Target, a Pvc16 N-terminal domain-containing protein from a Cytophagales bacterium: MIYNALQAVVSQLNDFLKVNFQQTEDKAILGTILDEEGSVPEGNRNKVIMTVVNMDQETAAQWARTFVREERGGKKYELNNPLNFNVDILVSTLFTDYDESLKFLSEAIYFFQAKSVFTKEDTPKLPDNIQQLSFETIKLTYGEAHSLWTALGAKYMPSVLFKMRMLSFQNSERQEVYEVLYPVVVATPDHNMN

Starting nanobody: QVQLVESGGGLVQAGGSLRLSCAASGFTFSDYNSWWYRQAPGKEREWVAAILSIIDKTWYADSVKGRFTISRDNAKNTVYLQMNSLKPEDTAVYYCNVRGLSSSGIVEDYWGQGTQVTVSA

This is the structural model for those sequences.
């Protein structure tokens, strides 16, 4: 799910970078900045590197509603919680020429500003259970940035941090409640959905 | 099975025009980004025109902008490159390329065999 979603985004970013820099090579990759040995992999050099640095499930007060369960008179069924995952994606540039690092980073930022929402309609290769991806920048204080780069074990490089919000449903039978504009939650065990 | 078949290459005098075609089978062009590349003798392959499907917009390399036009006919499952005001430096093998994702999330990159374009002075 997450891998296929991110590969769809990386593929589109690659094509965008190709047309804007008149390049023939893919310049964007999905991966870690350093390998297990703490070295920069050869394939990461002169690339825009997209790295997952955090992931959590969104638990907001508006999502703490009870699922509605109704008998078959009104054509309503149990509605499970939609799953909203927040994935923090660090976009870093590691080019031999520092000027190129800044130019590629700027175009990557522009790509996500110009295409901040990916839907199933405009991105048909999204996994079937994913309805939408959305991207917004995360602002870091100097302390937060220090903590992030320390945890990565890498020296700072030109980068931007995005929050990718992934809206998905775990189960296709949820389609039978199309008329619900937003989830109505009744307490139901997730596992007991036949 | 994905197949791309280019046609329309040939010999033309400078200032002339050619129209290249790339017919596809085994997939639908609207699901993929479509490209025309060229490779001159002793040079690296370079793209000259593109349609990015998400945006349904066209891009051109600076060397061909204003002279070349990429278009797509979804009913015929065919991509075209109209080449006008041809110059000797446009002499190359021209390749049709499509790029996208498989249903399993693997990047797919399909190429035609190429068609020769020769522009005489």
């Amino acid at each position: 799910m997450i891998y296929n979603a991110l590969q769809a985004v990386v593929s589109q970013l690659n094509d965008f970078l190709k047309v804007n820099f008149q390049q023939t090579e893919d310049k964007a990759i999905l991966g870690t900045i350093l390998d297990e040995e703490g070295s920069v992999p050869e394939g990461n050099r002169n690339k825009v590197i997209m790295t997952v640095v955090n992931m959590d499930q969104e638990t907001a007060a508006q999502w703490a509603r009870t699922f509605v369960r109704e008998e078959r008179g009104g054509k309503k069924y149990e509605l499970n919680n939609p799953l909203n995952f927040n994935v923090d994606i660090l976009v870093s540039t590691l080019f031999t020429d520092y000027d190129e690092s800044l130019k590629f980073l700027s175009e990557a930022i522009y790509f996500f500003q110009a295409k901040s929402v990916f839907t199933k309609e405009d991105t048909p290769k999204l996994p079937d259970n994913i309805q939408q991806l959305s991207f917004e920048t995360i602002k870091l204080t100097y302390g937060e940035a220090h903590s992030l780069w320390t945890a990565l074990g890498a020296k700072y490089m030109p980068s931007v941090l995005f929050k990718m919000r992934m809206l998905s449903f775990q189960n296709s039978e949820r389609q039978e409640v199309y008329e619900v504009l937003y989830p109505v939650v009744v307490a139901t065990p997730d596992h007991n959905m036949n | 099975q994905v197949q791309l078949v280019e046609s329309g290459g040939g010999l033309v005098q400078a200032g002339g025009s050619l129209r290249l075609s790339c017919a596809a089978s085994g997939f639908t062009f609207s699901d993929y980004n479509s490209w025309w590349y060229r490779q001159a003798p002793g040079k690296e392959r370079e793209w000259v025109a593109a349609i990015l499907s998400i945006i349904d917009k066209t891009w051109y390399a600076d060397s061909v902008k204003g002279r070349f036009t990429i278009s797509r006919d979804n009913a015929k499952n065919t991509v075209y490159l109209q080449m006008n005001s041809l110059k000797p430096e446009d002499t190359a093998v021209y390749y049709c390329n499509v790029r996208g994702l498989s249903s399993s999330g693997i990047v797919e990159d399909y190429w035609g065999q190429g068609t020769q374009v020769t522009v005489s002075a």

The site spans a helical surface of the target, including Gln12, Asp15, Phe16, Lys18, Val19 and Phe111, and loops carrying Gln22 to Asp26 and Lys115 to Asp128. Numbering is sequential along each chain, with no antibody scheme. All complexes here are modeled, and every binding outcome is predicted from them rather than measured. Each mutant is built on the template, the best binder so far, and swaps always refer to binder residues.

## Trp35Phe/Gly105Thr

For this mutant, binding to the target probably deteriorates sharply. Trp35 in CDR1 lies against target Asp15, Lys18 and Val19, while Gly105 in CDR3 grazes the target's N-terminal helix. The mutant has no reliable docking position. The smaller ring may cover too little, or threonine may constrain the loop.

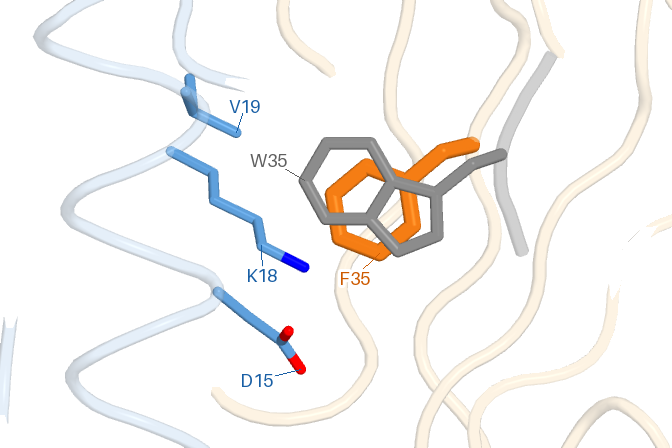
Trp35Phe by target Asp15, Lys18 and Val19, with the old side chain gray, the new one orange and target residues blue. Only one of the repeated predictions is pictured each time, with dashes for its possible hydrogen bonds; a bond that most other predictions lack is treated as absent in the text.

## Asn33Lys/Ala50Leu/Arg99Pro

Compared with the template, this binder shows a large predicted loss of affinity. Asn33 in CDR1 hydrogen-bonds to target Asp15, Arg99 in CDR3 forms salt bridges with target Asp15 and Asp26, and Ala50 in CDR2 brushes target Val19. Proline cannot replace those salt bridges, but no clear pose emerges to separate the swaps' effects.

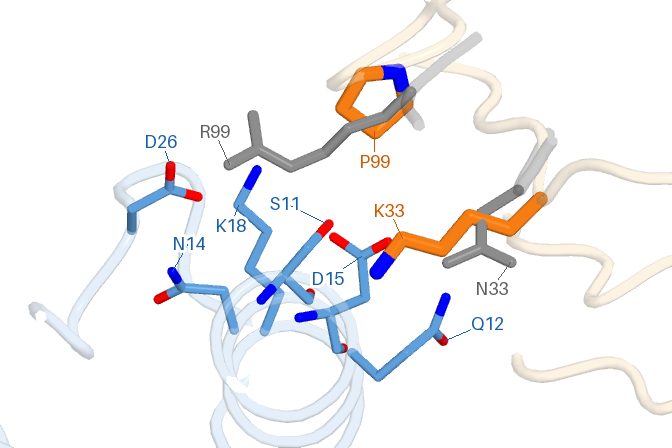
Asn33Lys and Arg99Pro overlaid on the template's pose, near target Asp15, Lys18 and Asp26.

## Asn33Asp/Ser34Ala/Lys57Pro

The mutant shows reduced binding in the prediction, and its placement is uncertain. Ser34 in CDR1 and Lys57 in CDR2 have no consistent target contact. Aspartate at 33 would replace a hydrogen-bond donor with a negative charge facing target Asp15, though proline could also distort CDR2.

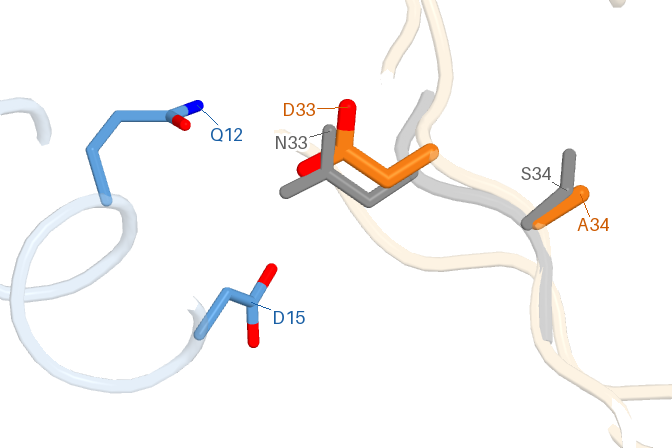
Asn33Asp and Ser34Ala overlaid on the template's pose, near target Gln12 and Asp15.

## Arg99Gln

With Arg99Gln alone, binding probably weakens greatly, and the complex is no longer modeled with confidence. Glutamine is shorter and neutral, so it cannot form salt bridges with target Asp15 and Asp26. Arginine's pairing with these acids appears to outweigh any repulsion from nearby target Lys18.

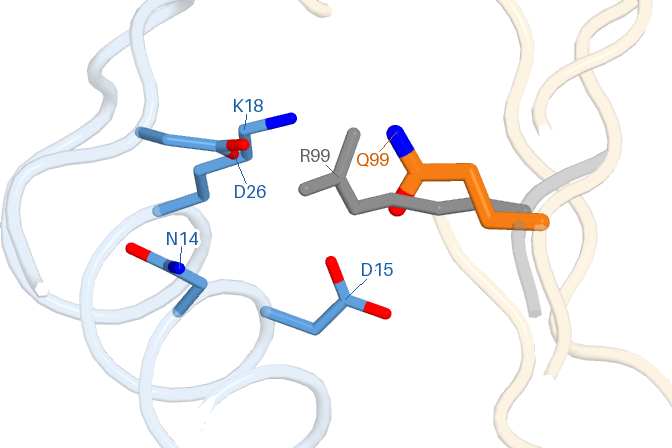
Arg99Gln overlaid on the template's pose, near target Asp15, Lys18 and Asp26.

## Trp59Tyr

Relative to the template, the binder carrying Trp59Tyr shows essentially no change in predicted affinity. Either ring at this CDR2 position rests on target Val19, suggesting that the smaller aromatic covers it adequately. The template keeps tryptophan.

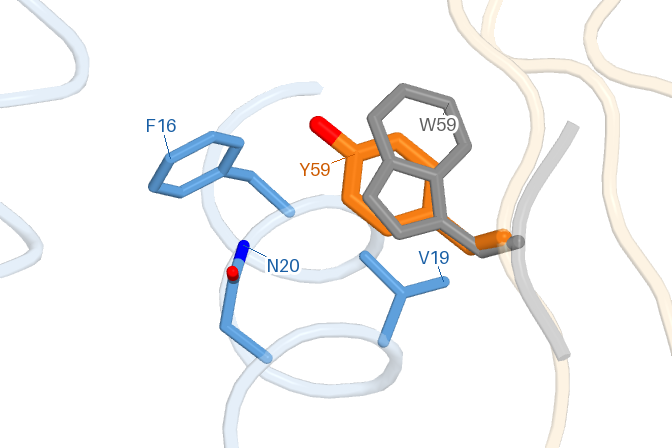
Trp59Tyr beside target Phe16, Val19 and Asn20.

## Asn33His/Leu52Lys

This mutant shows much poorer modeled binding and settles into no dependable pose. Leu52 in CDR2 packs against target Asp15 and Val19. Lysine would bring a charge to this partly hydrophobic patch, and histidine may not reproduce Asn33's hydrogen bond to target Asp15.

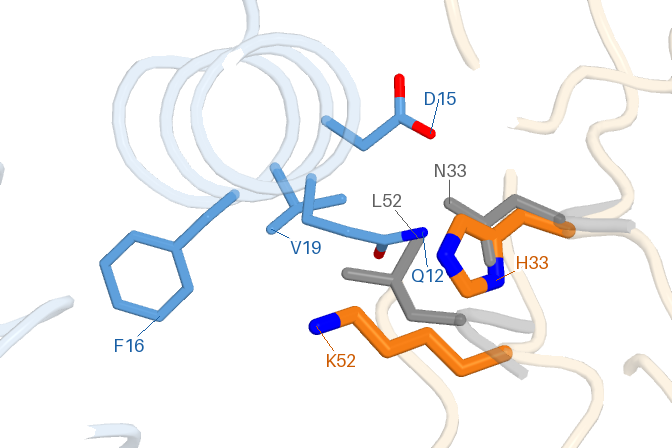
Leu52Lys and Asn33His overlaid on the template's pose, near target Gln12, Asp15, Phe16 and Val19.

## Ile54Val/Ile106Arg

Here binding to the target probably improves greatly. Valine at 54 in CDR2 keeps isoleucine's contacts with target Gln12 and Lys115, and neither residue at 106 in CDR3 touches the target steadily. Elsewhere, binder Asp31 now meets target Pro124 and forms a salt bridge with Lys125, and binder Ile55 reaches target Phe111. The smaller valine may let the loops seat better, but neither swap is tested alone. Both enter the template.

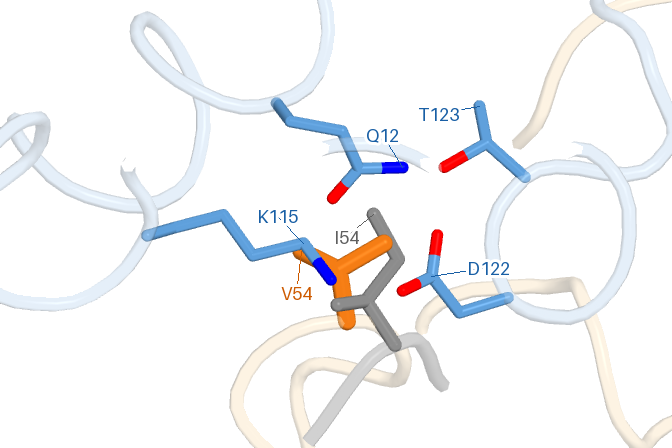
Ile54Val among target Gln12, Lys115, Asp122 and Thr123.

## Asn33Thr/Arg99Asn

Against the new template, this binder is predicted to lose much of its affinity. Asn33 hydrogen-bonds to target Gln12 and Asp15 in the template, and Arg99 pairs with target Asp26. Both replacements are shorter and may fall short of these partners, although the mutant's pose is too uncertain to tell.

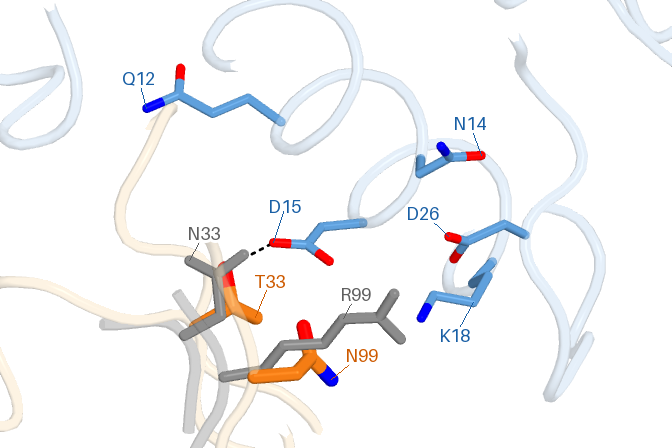
Arg99Asn and Asn33Thr near target Gln12, Asp15, Lys18 and Asp26.

## Asn33Asp/Ser104Asp

The mutant shows greatly reduced predicted binding, with no trustworthy pose. Ser104 in CDR3 only skims target Asn4. Asp33 would again face the negative charge of target Asp15, a plausible cause shared with the earlier Asp33 mutant, though the second aspartate may contribute.

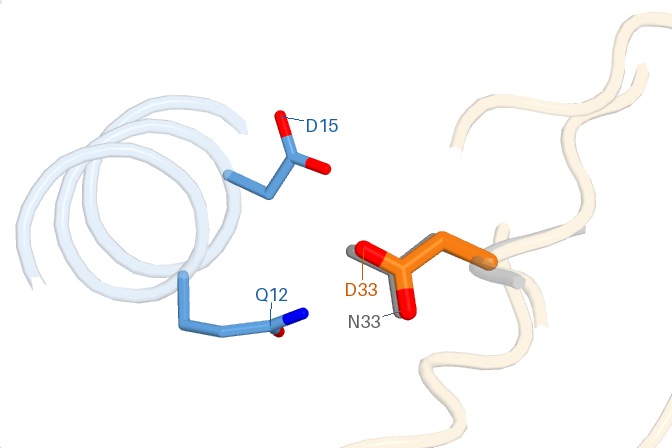
Asn33Asp overlaid on the template's pose, near target Gln12 and Asp15.

## Ile55Phe

For Ile55Phe, binding to the target probably improves. Isoleucine at this CDR2 position touches target Phe16 and Phe111. Phenylalanine keeps both and extends to target Ala114 and Lys115, so the larger ring seems to fill this aromatic, hydrophobic patch more completely. The swap joins the template.

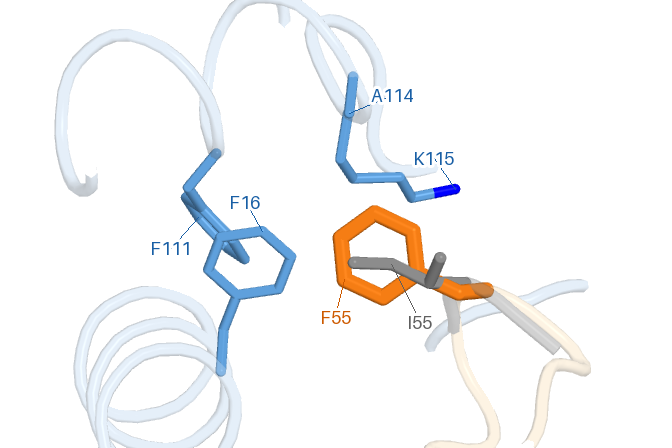
Ile55Phe against target Phe16, Phe111, Ala114 and Lys115.

## Asp31Trp/Ser102Gln

In comparison with the template, this binder shows a loss of computed affinity. Tryptophan at 31 in CDR1 still touches target Pro124 but gives up the salt bridge to target Lys125, and Gln102 in CDR3 loses serine's faint contact with that lysine. Binder Leu101 also loses its backbone hydrogen bond to it and its packing on target Ser11. New contacts, including binder Tyr32 on target Lys125, apparently do not compensate.

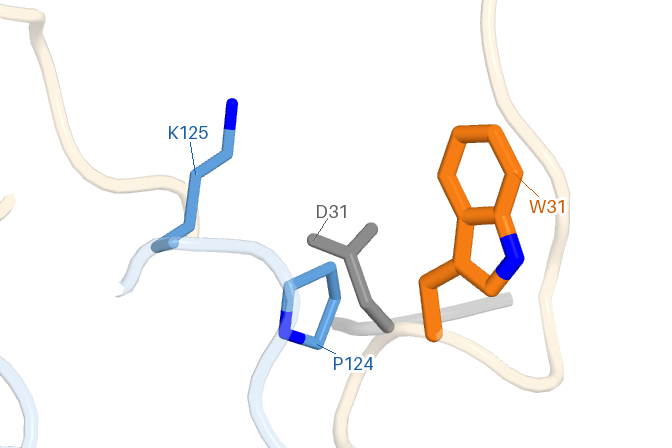
Asp31Trp beside target Pro124 and Lys125.

## Gly105Leu

The Gly105Leu mutant shows far weaker binding in the model. Glycine lightly touches target Asn4 and Gln7, whereas leucine packs against target Asn4, Lys125 and Pro127, and binder Asp31 loses its salt bridge to Lys125. Added contact is not enough here: the bulk may disturb the lysine, or CDR3 may need glycine's flexibility.

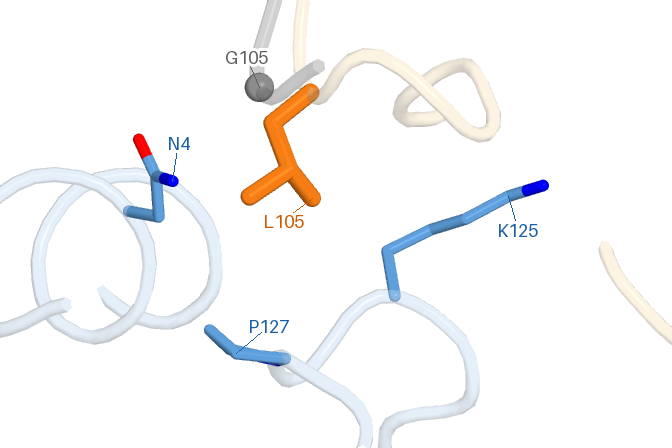
Gly105Leu near target Asn4, Lys125 and Pro127.

## Leu52Met/Val54Leu/Arg99Lys

With these swaps, binding probably falls steeply, and no convincing pose is found. In the template, Leu52 packs on target Asp15, Phe16 and Val19, and Val54 on target Gln12. Lysine keeps the charge at 99 but lacks arginine's broad, forked tip for engaging target Asp15 and Asp26. The reshaped CDR2 side chains could equally be responsible.

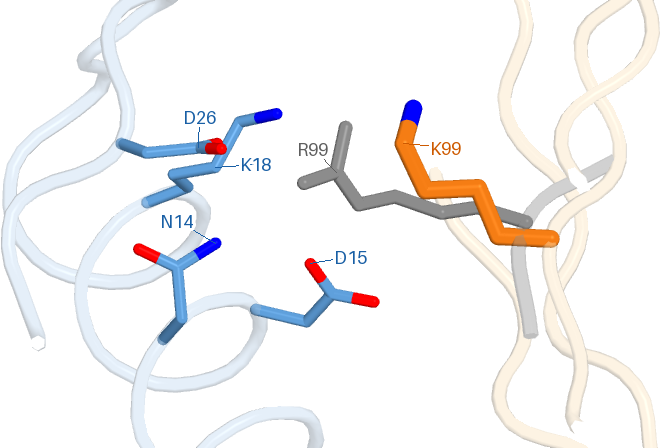
Arg99Lys overlaid on the template's pose, near target Asp15, Lys18 and Asp26.

## Leu52Phe/Ser102Phe

Next to the template, this binder shows a large drop in predicted affinity. Phe52 keeps target Asp15 and Val19 but loses Phe16, and Phe102 finds no stable partner. The binder shifts, breaking the bonds from its Asp31, Asn33 and Asp62 to target Lys125, Gln12 and Gln22, respectively. The ring at 52 may be too bulky, though it is not tested alone.

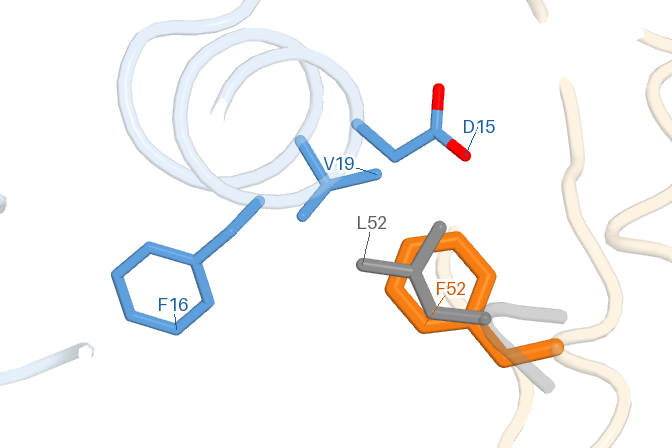
Leu52Phe beside target Asp15, Phe16 and Val19.

## Val54Tyr

The Val54Tyr mutant shows reduced modeled binding. Tyrosine still packs on target Gln12, but binder Asn33 loses its hydrogen bond to that residue, Asp31 its salt bridge to target Lys125, and Phe55 its contact with target Ala114. A new backbone hydrogen bond from binder Arg45 to target Thr24 does not offset this. The large ring probably pushes neighboring residues out of place.

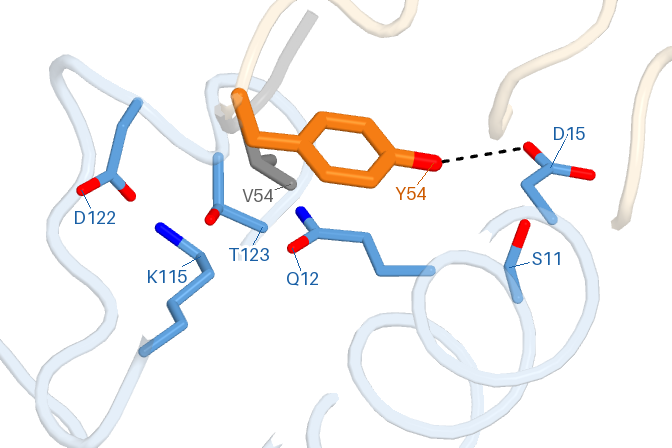
Val54Tyr among target Gln12, Asp15, Lys115 and Asp122.

## Ser53Ile/Leu101Ile/Ser103Gln

For this mutant, binding to the target probably strengthens. In CDR3, Ser103 only grazes target Lys125, whereas glutamine packs against it and hydrogen-bonds to target Asp128 and the Leu126 backbone, while its own backbone bonds to target Asn4. Ile101 keeps target Gln7 and Ser11 but loses Ala8 and Lys125, and Ile53 in CDR2 makes only light contact.

Binder Tyr32 now packs on and hydrogen-bonds to target Lys125, while the salt bridges from binder Asp31 to Lys125 and from Arg99 to target Asp15 disappear. Glutamine's reach is a plausible source of the gain, but it is not isolated. All three swaps are kept.

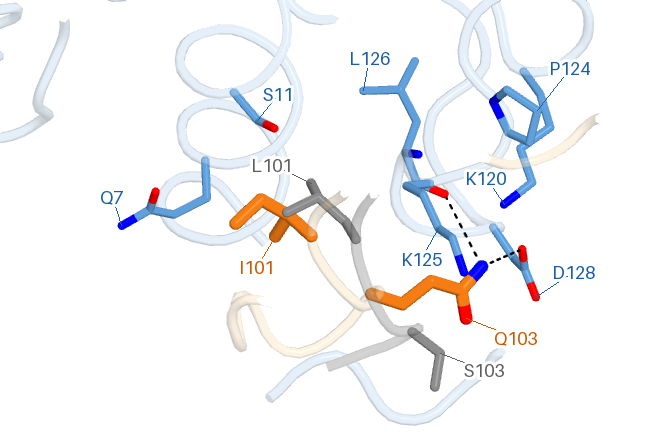
Leu101Ile and Ser103Gln near target Gln7, Ser11, Lys125, Leu126 and Asp128.

## What the target favors

The best design carries Ser53Ile/Ile54Val/Ile55Phe/Leu101Ile/Ser103Gln/Ile106Arg. It has a confidently modeled interface and is predicted to bind far better than the starting nanobody.

Final nanobody: QVQLVESGGGLVQAGGSLRLSCAASGFTFSDYNSWWYRQAPGKEREWVAAILIVFDKTWYADSVKGRFTISRDNAKNTVYLQMNSLKPEDTAVYYCNVRGISQSGRVEDYWGQGTQVTVSA

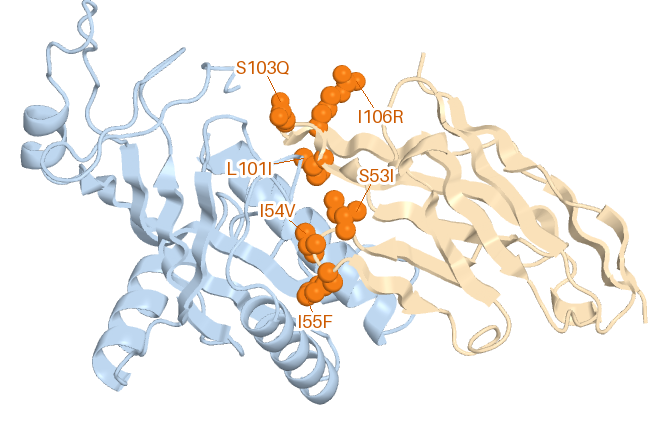
The final complex, with the target pale blue, the binder pale orange and side chains that differ from the start as orange spheres.

The predictions favor hydrophobic cover for target Phe16, Val19 and Phe111, supplied by binder Trp35, Trp47, Leu52, Phe55 and Trp59. Position 55 benefits from an aromatic ring, position 59 tolerates tyrosine, and a compact valine suits 54.

On the polar side, they favor Arg99 for target Asp26 and a neutral Asn33 for target Gln12 and Asp15. Every mutant altering either position fares worse, although only Arg99Gln is tested alone. The target loop around Lys125 accepts polar partners, here binder Tyr32, Gln103 and Glu108, and the Asp31 salt bridge appears replaceable.

The models argue against losing arginine at 99 and against bulky side chains at 54 or 105. Less firmly, since these swaps come with others, they disfavor an acid at 33, a smaller ring at 35, and a charge or ring at 52.